The binder covers a largely basic surface on the target, plasmid stabilization protein from an unclassified Aureimonas. Arginines and histidines dominate it, with nonpolar patches between them and a lone acidic side chain near one edge. Such a surface should favor acidic partners for its charges and nonpolar ones for its greasy patches.

Target sequence: MTTPIFTDLAQRDLRRAAAQSLKLFGLRQSRRYVDRLTKGADALARDPRRGHIFDPEFPHHRRFLVEAHYLIYRQRPDGGILIVRILHSRMNLSSHL

The binder is a nanobody, a single antibody domain that makes contact mainly through three loops, CDR1 to CDR3. Its residues are numbered sequentially along the chain shown.

Starting binder: QVKLEESGGGSVQTGGSLRLTCAASGRTVSTFDMGWFRQAPGKEREFVSGISSGGSPLGYADSVKGRFTISRDNAKNTVDLQMNSLKPEDTAIYYCAAIDYDPDSPEGPPTIYWGQGTQVTVSS

A model of the two together, with the target as the first chain:
Amino acid sequence: MTTPIFTDLAQRDLRRAAAQSLKLFGLRQSRRYVDRLTKGADALARDPRRGHIFDPEFPHHRRFLVEAHYLIYRQRPDGGILIVRILHSRMNLSSHL
Amino acid sequence: QVKLEESGGGSVQTGGSLRLTCAASGRTVSTFDMGWFRQAPGKEREFVSGISSGGSPLGYADSVKGRFTISRDNAKNTVDLQMNSLKPEDTAIYYCAAIDYDPDSPEGPPTIYWGQGTQVTVSS
Repeated sequence: MTTPIFTDLAQRDLRRAAAQSLKLFGLRQSRRYVDRLTKGADALARDPRRGHIFDPEFPHHRRFLVEAHYLIYRQRPDGGILIVRILHSRMNLSSHL
Repeated sequence: QVKLEESGGGSVQTGGSLRLTCAASGRTVSTFDMGWFRQAPGKEREFVSGISSGGSPLGYADSVKGRFTISRDNAKNTVDLQMNSLKPEDTAIYYCAAIDYDPDSPEGPPTIYWGQGTQVTVSS
């Protein structure tokens, strides 16, 4: 199992999700949520086909729902995964790839 | 344009149960994340529990974990909070919140709609 790699945009998305959770729900819930998102990425590294293709124009990108956010990812040539974005499930996902 | 009305509050003895219901009107909230918050006298409003539009719990405050259960019914446009094993420290005004993110703006803050609140009082 290789450690998931996050793009620069995905790192910013994670910080944004943490900040939004902090403002709405408080520090403990924000820390719990970041842990859930990162554990979700680890699960995808163990089983890259666990998520679902969601747009035929992006046939290598999959989405995986963790509570209120999709982890948008693809498999790397080395067999590991790249987390491309972390987007709230309300978002129009393909528009942000 | 979303109106939220909480119901189900009241007085109970320690160890009792209450079920709070948040009824939404004006528009459906099926695409919103929803939450319950509470405020005891002289304290700041605090998060109790949340639920995603898809029905996944978004967490529970440590003080209520294992005792409270959040659920939603999109057909009725409602969110419930089942409160079991109530304690005097659960005494507060309980507020429902609807959290609406703009689908075209992942960077922008959500619009938050608040209910008027319902009193819960737990006696010794």

In the starting model, the binder's CDR3 did much of the work. D100 formed a salt bridge with the target's R90, E107 formed another with R16, and I99 sat against L24 and F25. From CDR1, D33 hydrogen-bonded to H88. In CDR2, L58 lay against E67 and A68, while framework residue D62 paired with R28. Every structure and outcome here is a model's prediction; none has been tested at the bench.

Each trial altered the running best, the most favorable design up to that point.

## Trial 1: G54N

The binder was altered by G54N. Its predicted grip on the target was thereby tightened, and the replacement was carried forward. G54, in CDR2, had no steady contact with the target. N54 rested against L65 and hydrogen-bonded to S89, while P106 in CDR3 gained a backbone hydrogen bond to R16. The likely reason is that asparagine offered a polar side chain where glycine had none.

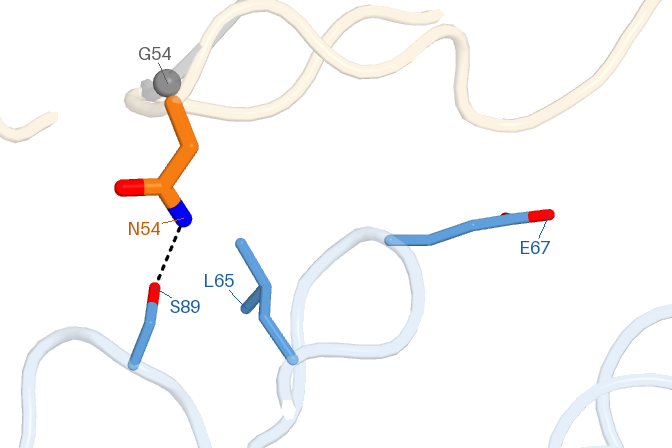
Close-up of G54N, with the old side chain in gray, the new one in orange and the target's L65, E67 and S89 in blue. In every panel, a dashed line is a polar contact in that particular model; the text goes by what most predictions agree on, which may be fewer bonds.

## Trial 2: P57T + I112V

The P57T + I112V variant was predicted to gain affinity for the target, and it became the running best. Yet the contacts hardly accounted for this. In CDR2, T57 touched E67 as lightly as P57 had. In CDR3, V112 made only slight contact with L24, where the larger I112 had sat firmly against it. The gain belongs to the pair, since neither replacement was tried alone.

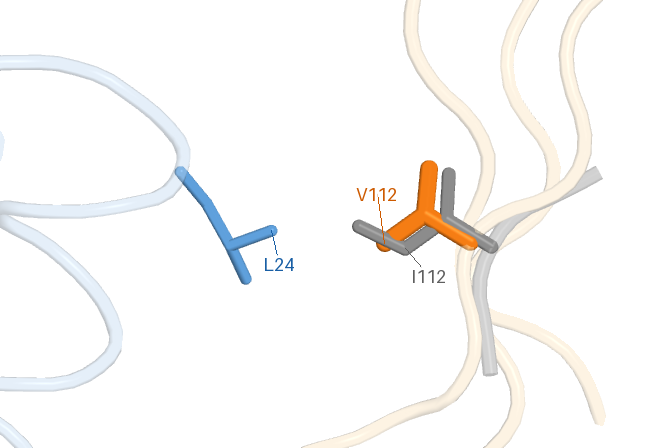
Close-up of I112V, with the target's L24.

## Trial 3: T31E + D102M

Against the running best, T31E + D102M was a likely loser on binding, by a wide margin, and was not kept. In CDR1, T31 had hydrogen-bonded to R90 and rested against it; E31 made only glancing contact. In CDR3, residue 102 touched M91 lightly before and after. Nearby, D100 lost its salt bridge with R90, Y101 its backbone hydrogen bond and P103 its packing there. S53 moved onto R90 and P110 onto Q20, apparently too little to compensate. An acidic side chain near an arginine is thus no guarantee of a better interface, though D102M may have contributed to the loss.

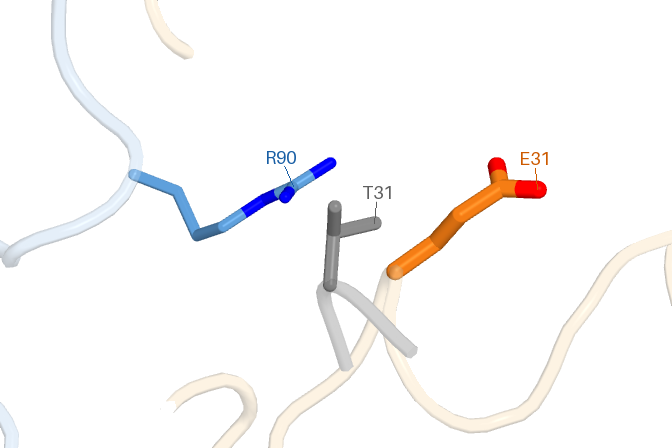
Close-up of T31E, with the target's R90.

## Trial 4: S52Y + P103W

The binder was altered by S52Y + P103W. Its predicted grip on the target was thereby loosened severely, and the running best stood. S52, in CDR2, had rested against A68. P103, in CDR3, had lain against R90 and made backbone hydrogen bonds to N92 and H96. The variant could not be placed reliably, so its new contacts are unknown. Both replacements were large aromatics, and crowding is one possible reason.

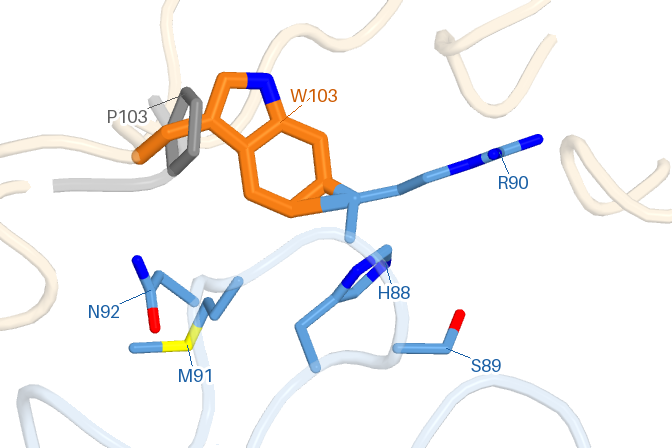
Close-up of P103W, with the target's H88, S89, R90, M91 and N92.

## Trial 5: S52N + P103Q

The S52N + P103Q variant was predicted to lose a great deal of affinity for the target, so it was set aside. It changed the same two positions, starting from the same contacts: S52 against A68, and P103 with R90, N92 and H96. Again the model offered no dependable placement. These side chains are smaller than tyrosine and tryptophan, so bulk alone may not explain both results. Nor can the blame be divided between the positions.

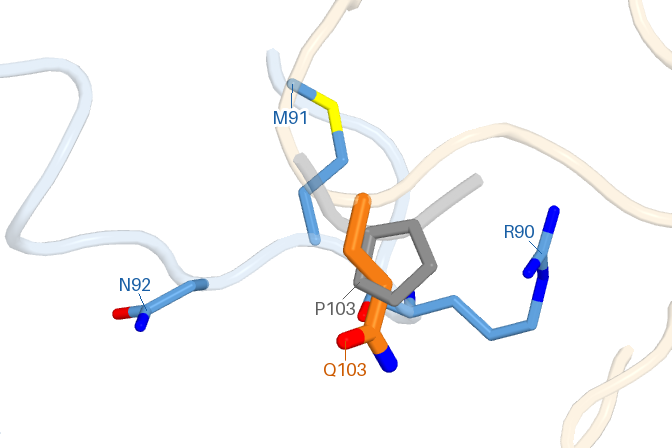
Close-up of P103Q, with the target's R90, M91 and N92.

## Trial 6: S53W + V112P

Against the running best, S53W + V112P was a likely loser on binding, again by a wide margin, and was dropped. Locally it looked productive. In CDR2, S53 had only grazed S89, whereas W53 hydrogen-bonded to H88 and lay against H88, S89 and R90. In CDR3, P112 settled on L24. But the whole binder shifted: N54 left L65 and L58 lost its backbone hydrogen bond to R32, even as D62 gained a salt bridge with R32. The large tryptophan may have forced that shift, though V112P could also have played a part.

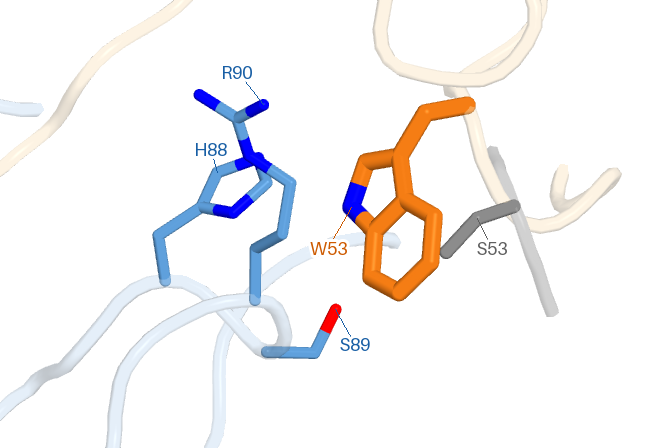
Close-up of S53W, with the target's H88, S89 and R90.

## Trial 7: S53L + P110I

The binder was altered by S53L + P110I. Its predicted grip on the target was thereby tightened, and both replacements were carried forward. L53 lay against R90, where S53 had only grazed S89. In CDR3, I110 packed against Q20, where P110 had touched L24 lightly. P106 also reached L87, although T31 and Y101 gave up packing on R90, and Y101 left M91. Two larger nonpolar side chains probably filled space better, but the trial does not separate them.

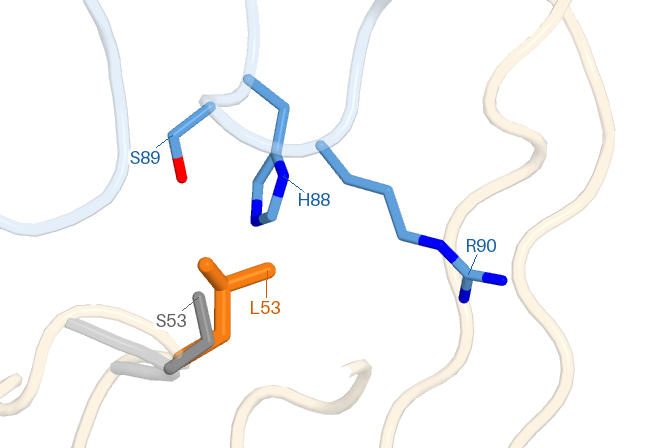
Close-up of S53L, with the target's H88, S89 and R90.

## Trial 8: T31S + G59S

The T31S + G59S variant was predicted to lose much of its affinity for the target, and the running best was retained. T31 had made a backbone hydrogen bond to R90, and G59, in CDR2, had lightly touched Q29 and R32. No reliable placement emerged for the variant. Both changes are small, and the earlier contacts do not explain so large a loss.

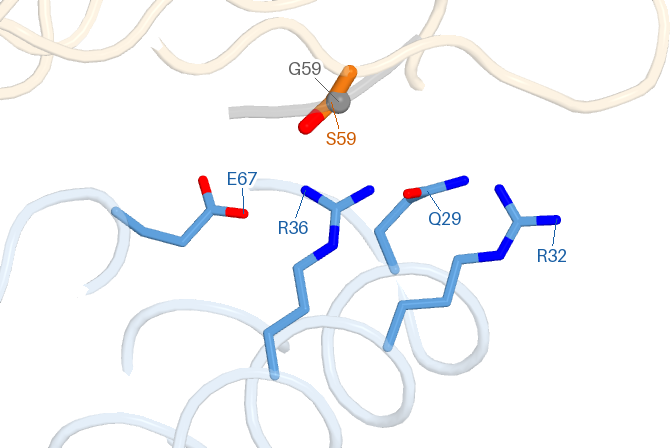
Close-up of G59S, with the target's Q29, R32, R36 and E67.

## Trial 9: I110M

Against the running best, I110M was a likely loser on binding, by a large margin, and was not adopted. I110 had packed against Q20. M110 kept that contact and added K23 and L24, so the modelled contacts alone would have suggested the opposite result. They do not explain the loss. Because this replacement was made alone, the preference for isoleucine over methionine is clear within the predictions.

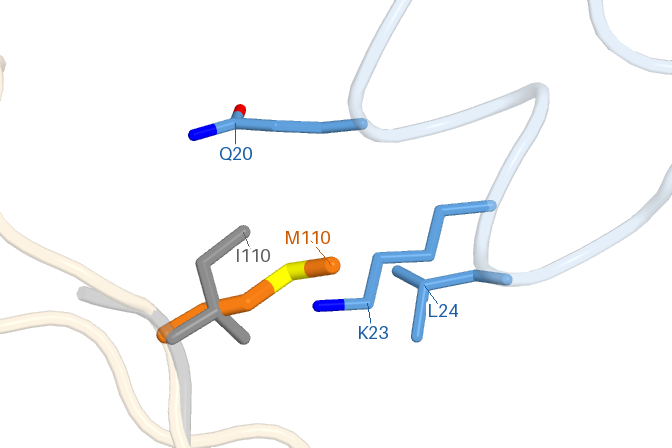
Close-up of I110M, with the target's Q20, K23 and L24.

## Trial 10: I110Y

The binder was altered by I110Y. Its predicted grip on the target was thereby loosened greatly, and I110 stayed. Y110 held Q20 and added L24, but its neighbors suffered: P106 lost its backbone hydrogen bond to R16 and its packing on L87, and E107 lost its salt bridge with R16. The larger aromatic side chain probably disturbed this part of CDR3.

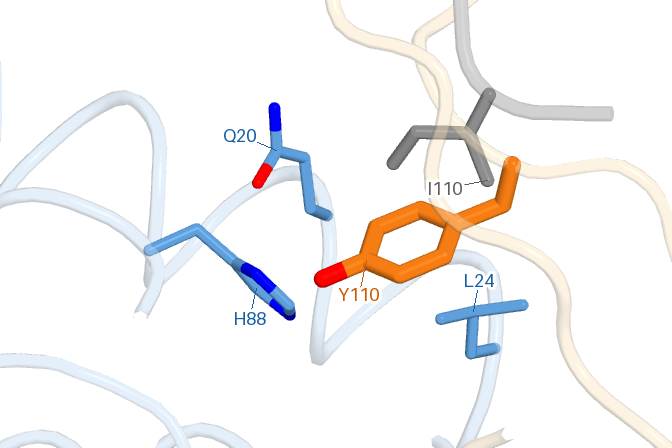
Close-up of I110Y, with the target's Q20, L24 and H88.

## Trial 11: S105H + V112Y

The S105H + V112Y variant was predicted to lose affinity for the target, and heavily, so it was discarded. Both positions lie in CDR3. S105 had brushed M91 and H96, and V112 had brushed L24. The variant had no trustworthy placement, leaving no new contacts to compare. Both side chains became much larger, which may have been hard to accommodate.

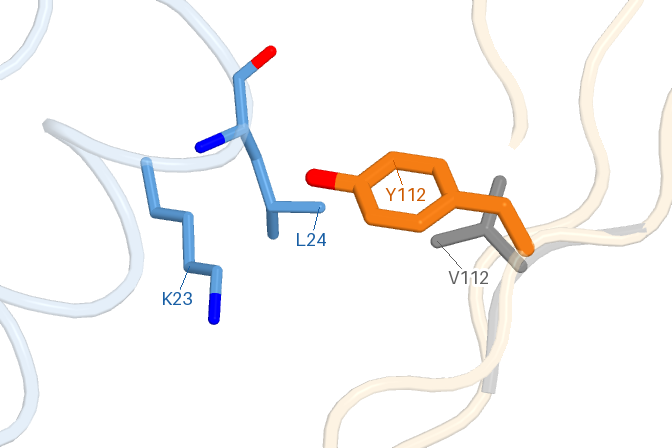
Close-up of V112Y, laid onto the earlier design's pose, with the target's K23 and L24.

## Trial 12: T57S

Against the running best, T57S was a likely loser on binding, and by a wide margin; T57 was kept. This CDR2 residue had touched only E67, and lightly. Serine keeps the hydroxyl and loses just a methyl group, yet the variant could not be placed with confidence. The contacts offer no explanation, but the single replacement does isolate a predicted preference for threonine over serine.

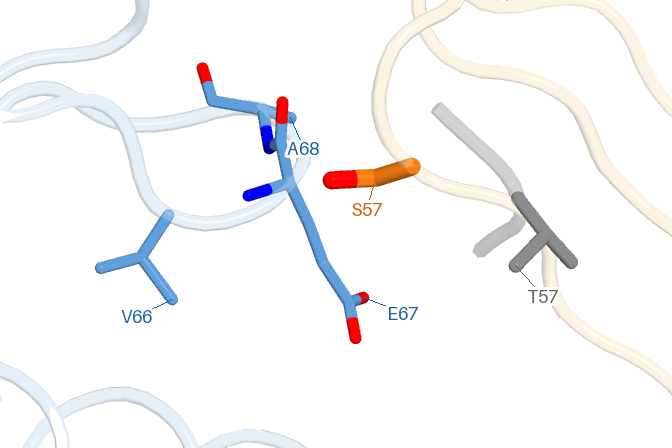
Close-up of T57S, laid onto the earlier design's pose, with the target's V66, E67 and A68.

## Trial 13: D33M + I110Q

The binder was altered by D33M + I110Q. Its predicted grip on the target was thereby loosened sharply, and neither replacement was kept. D33 had hydrogen-bonded to H88, while I110 had packed on Q20. The variant's placement was too uncertain to read. Methionine lacks aspartate's charge and probably could not replace its bond to H88, but I110Q may share the blame.

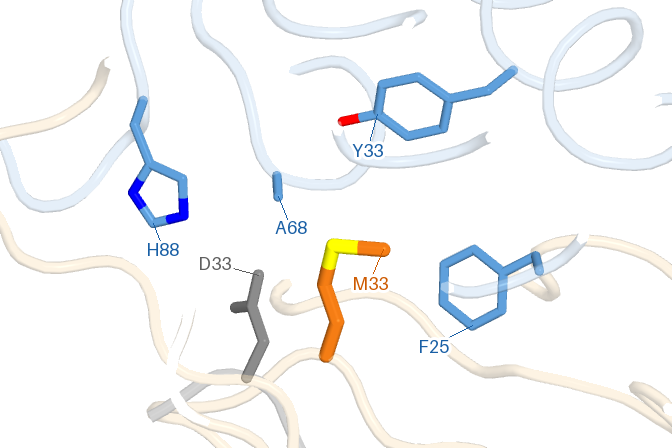
Close-up of D33M, with the target's F25, Y33, A68 and H88.

## Trial 14: P106G + E107F

The P106G + E107F variant was predicted to lose affinity for the target, clearly though not drastically, and was left behind. P106 had made a backbone hydrogen bond to R16 and packed against L87, M91 and H96; G106 only skimmed M91. F107 took over much of that packing and still touched R16, but the salt bridge was gone. Phenylalanine has no charge with which to pair R16, a likely part of the cost.

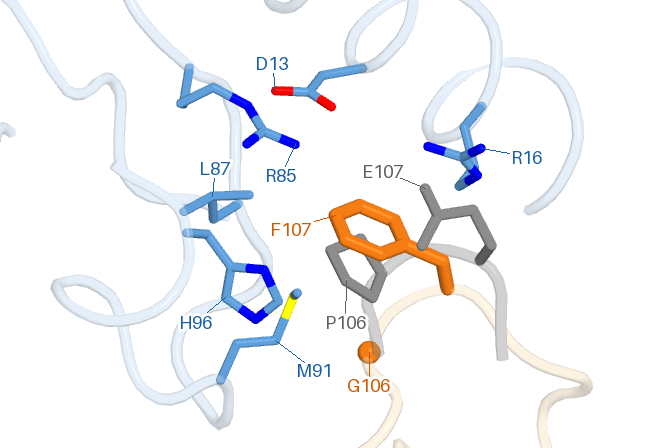
Close-up of P106G + E107F, with the target's D13, R16, R85, L87, M91 and H96.

## Trial 15: P103T

Against the running best, P103T likely tied on binding, and the running best was left unchanged. T103 still rested against R90, as P103 had. D104 gained a backbone hydrogen bond to H96 and P106 packed on R16, while E107 lost its packing there. These modest exchanges may simply have balanced.

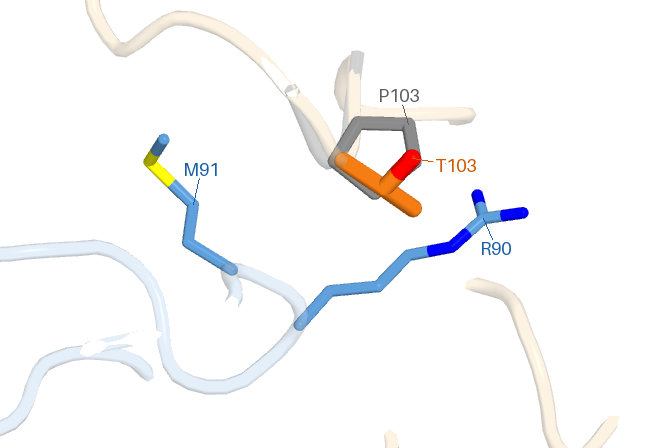
Close-up of P103T, with the target's R90 and M91.

## Trial 16: S56P + L58V

The binder was altered by S56P + L58V. Its predicted grip on the target was thereby loosened by a large amount, and the running best held. Both residues belong to CDR2. S56 had packed on E67; L58 had packed there too and made a backbone hydrogen bond to R32. With no dependable placement for the variant, the loss cannot be traced to either replacement.

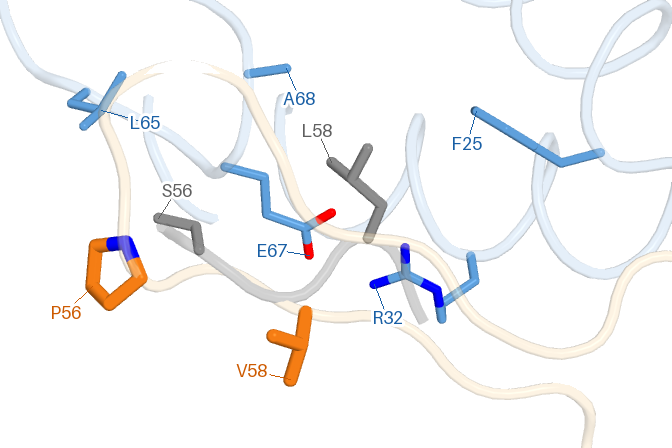
Close-up of S56P + L58V, laid onto the earlier design's pose, with the target's F25, R32, L65, E67 and A68.

## The overall best

The best design was the one reached in trial 7, carrying S53L, G54N, P57T, P110I and V112. It was predicted to bind far better than the starting binder.

Final binder: QVKLEESGGGSVQTGGSLRLTCAASGRTVSTFDMGWFRQAPGKEREFVSGISLNGSTLGYADSVKGRFTISRDNAKNTVDLQMNSLKPEDTAIYYCAAIDYDPDSPEGPITVYWGQGTQVTVSS

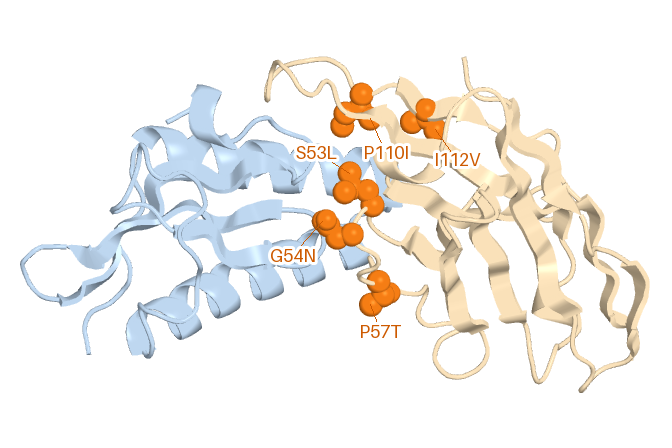
The whole final complex, with the target in pale blue, the binder in pale orange and the side chains that differ from the start as orange spheres.

## What this target wants from a binder

The predictions favor acidic side chains opposite the target's arginines: D100 for R90, E107 for R16 and D62 for R28. D33 serves H88 in the same spirit. Placement matters as much as charge, since T31E, made alongside D102M, came with the loss of D100's salt bridge.

The nonpolar patch around L24 and F25 suits I99, F37 and F47. Position 110 favors isoleucine: methionine and tyrosine each failed alone, and glutamine failed beside D33M. Position 53 accepted leucine alongside P110I, whereas tryptophan failed alongside V112P.

In CDR2, N54 has the clearest support, having gained on its own. T57 is preferred to serine, for reasons the contacts do not show. S52, S56 and L58 are best left alone, although they were changed only in pairs. Position 103 tolerated threonine, while its larger replacements failed only in company with changes at S52.

What the predictions advise against is bulk that shifts the binder, loss of the acidic partners, and trust in added contacts alone. I110M touched more of the target and was still expected to bind much less well.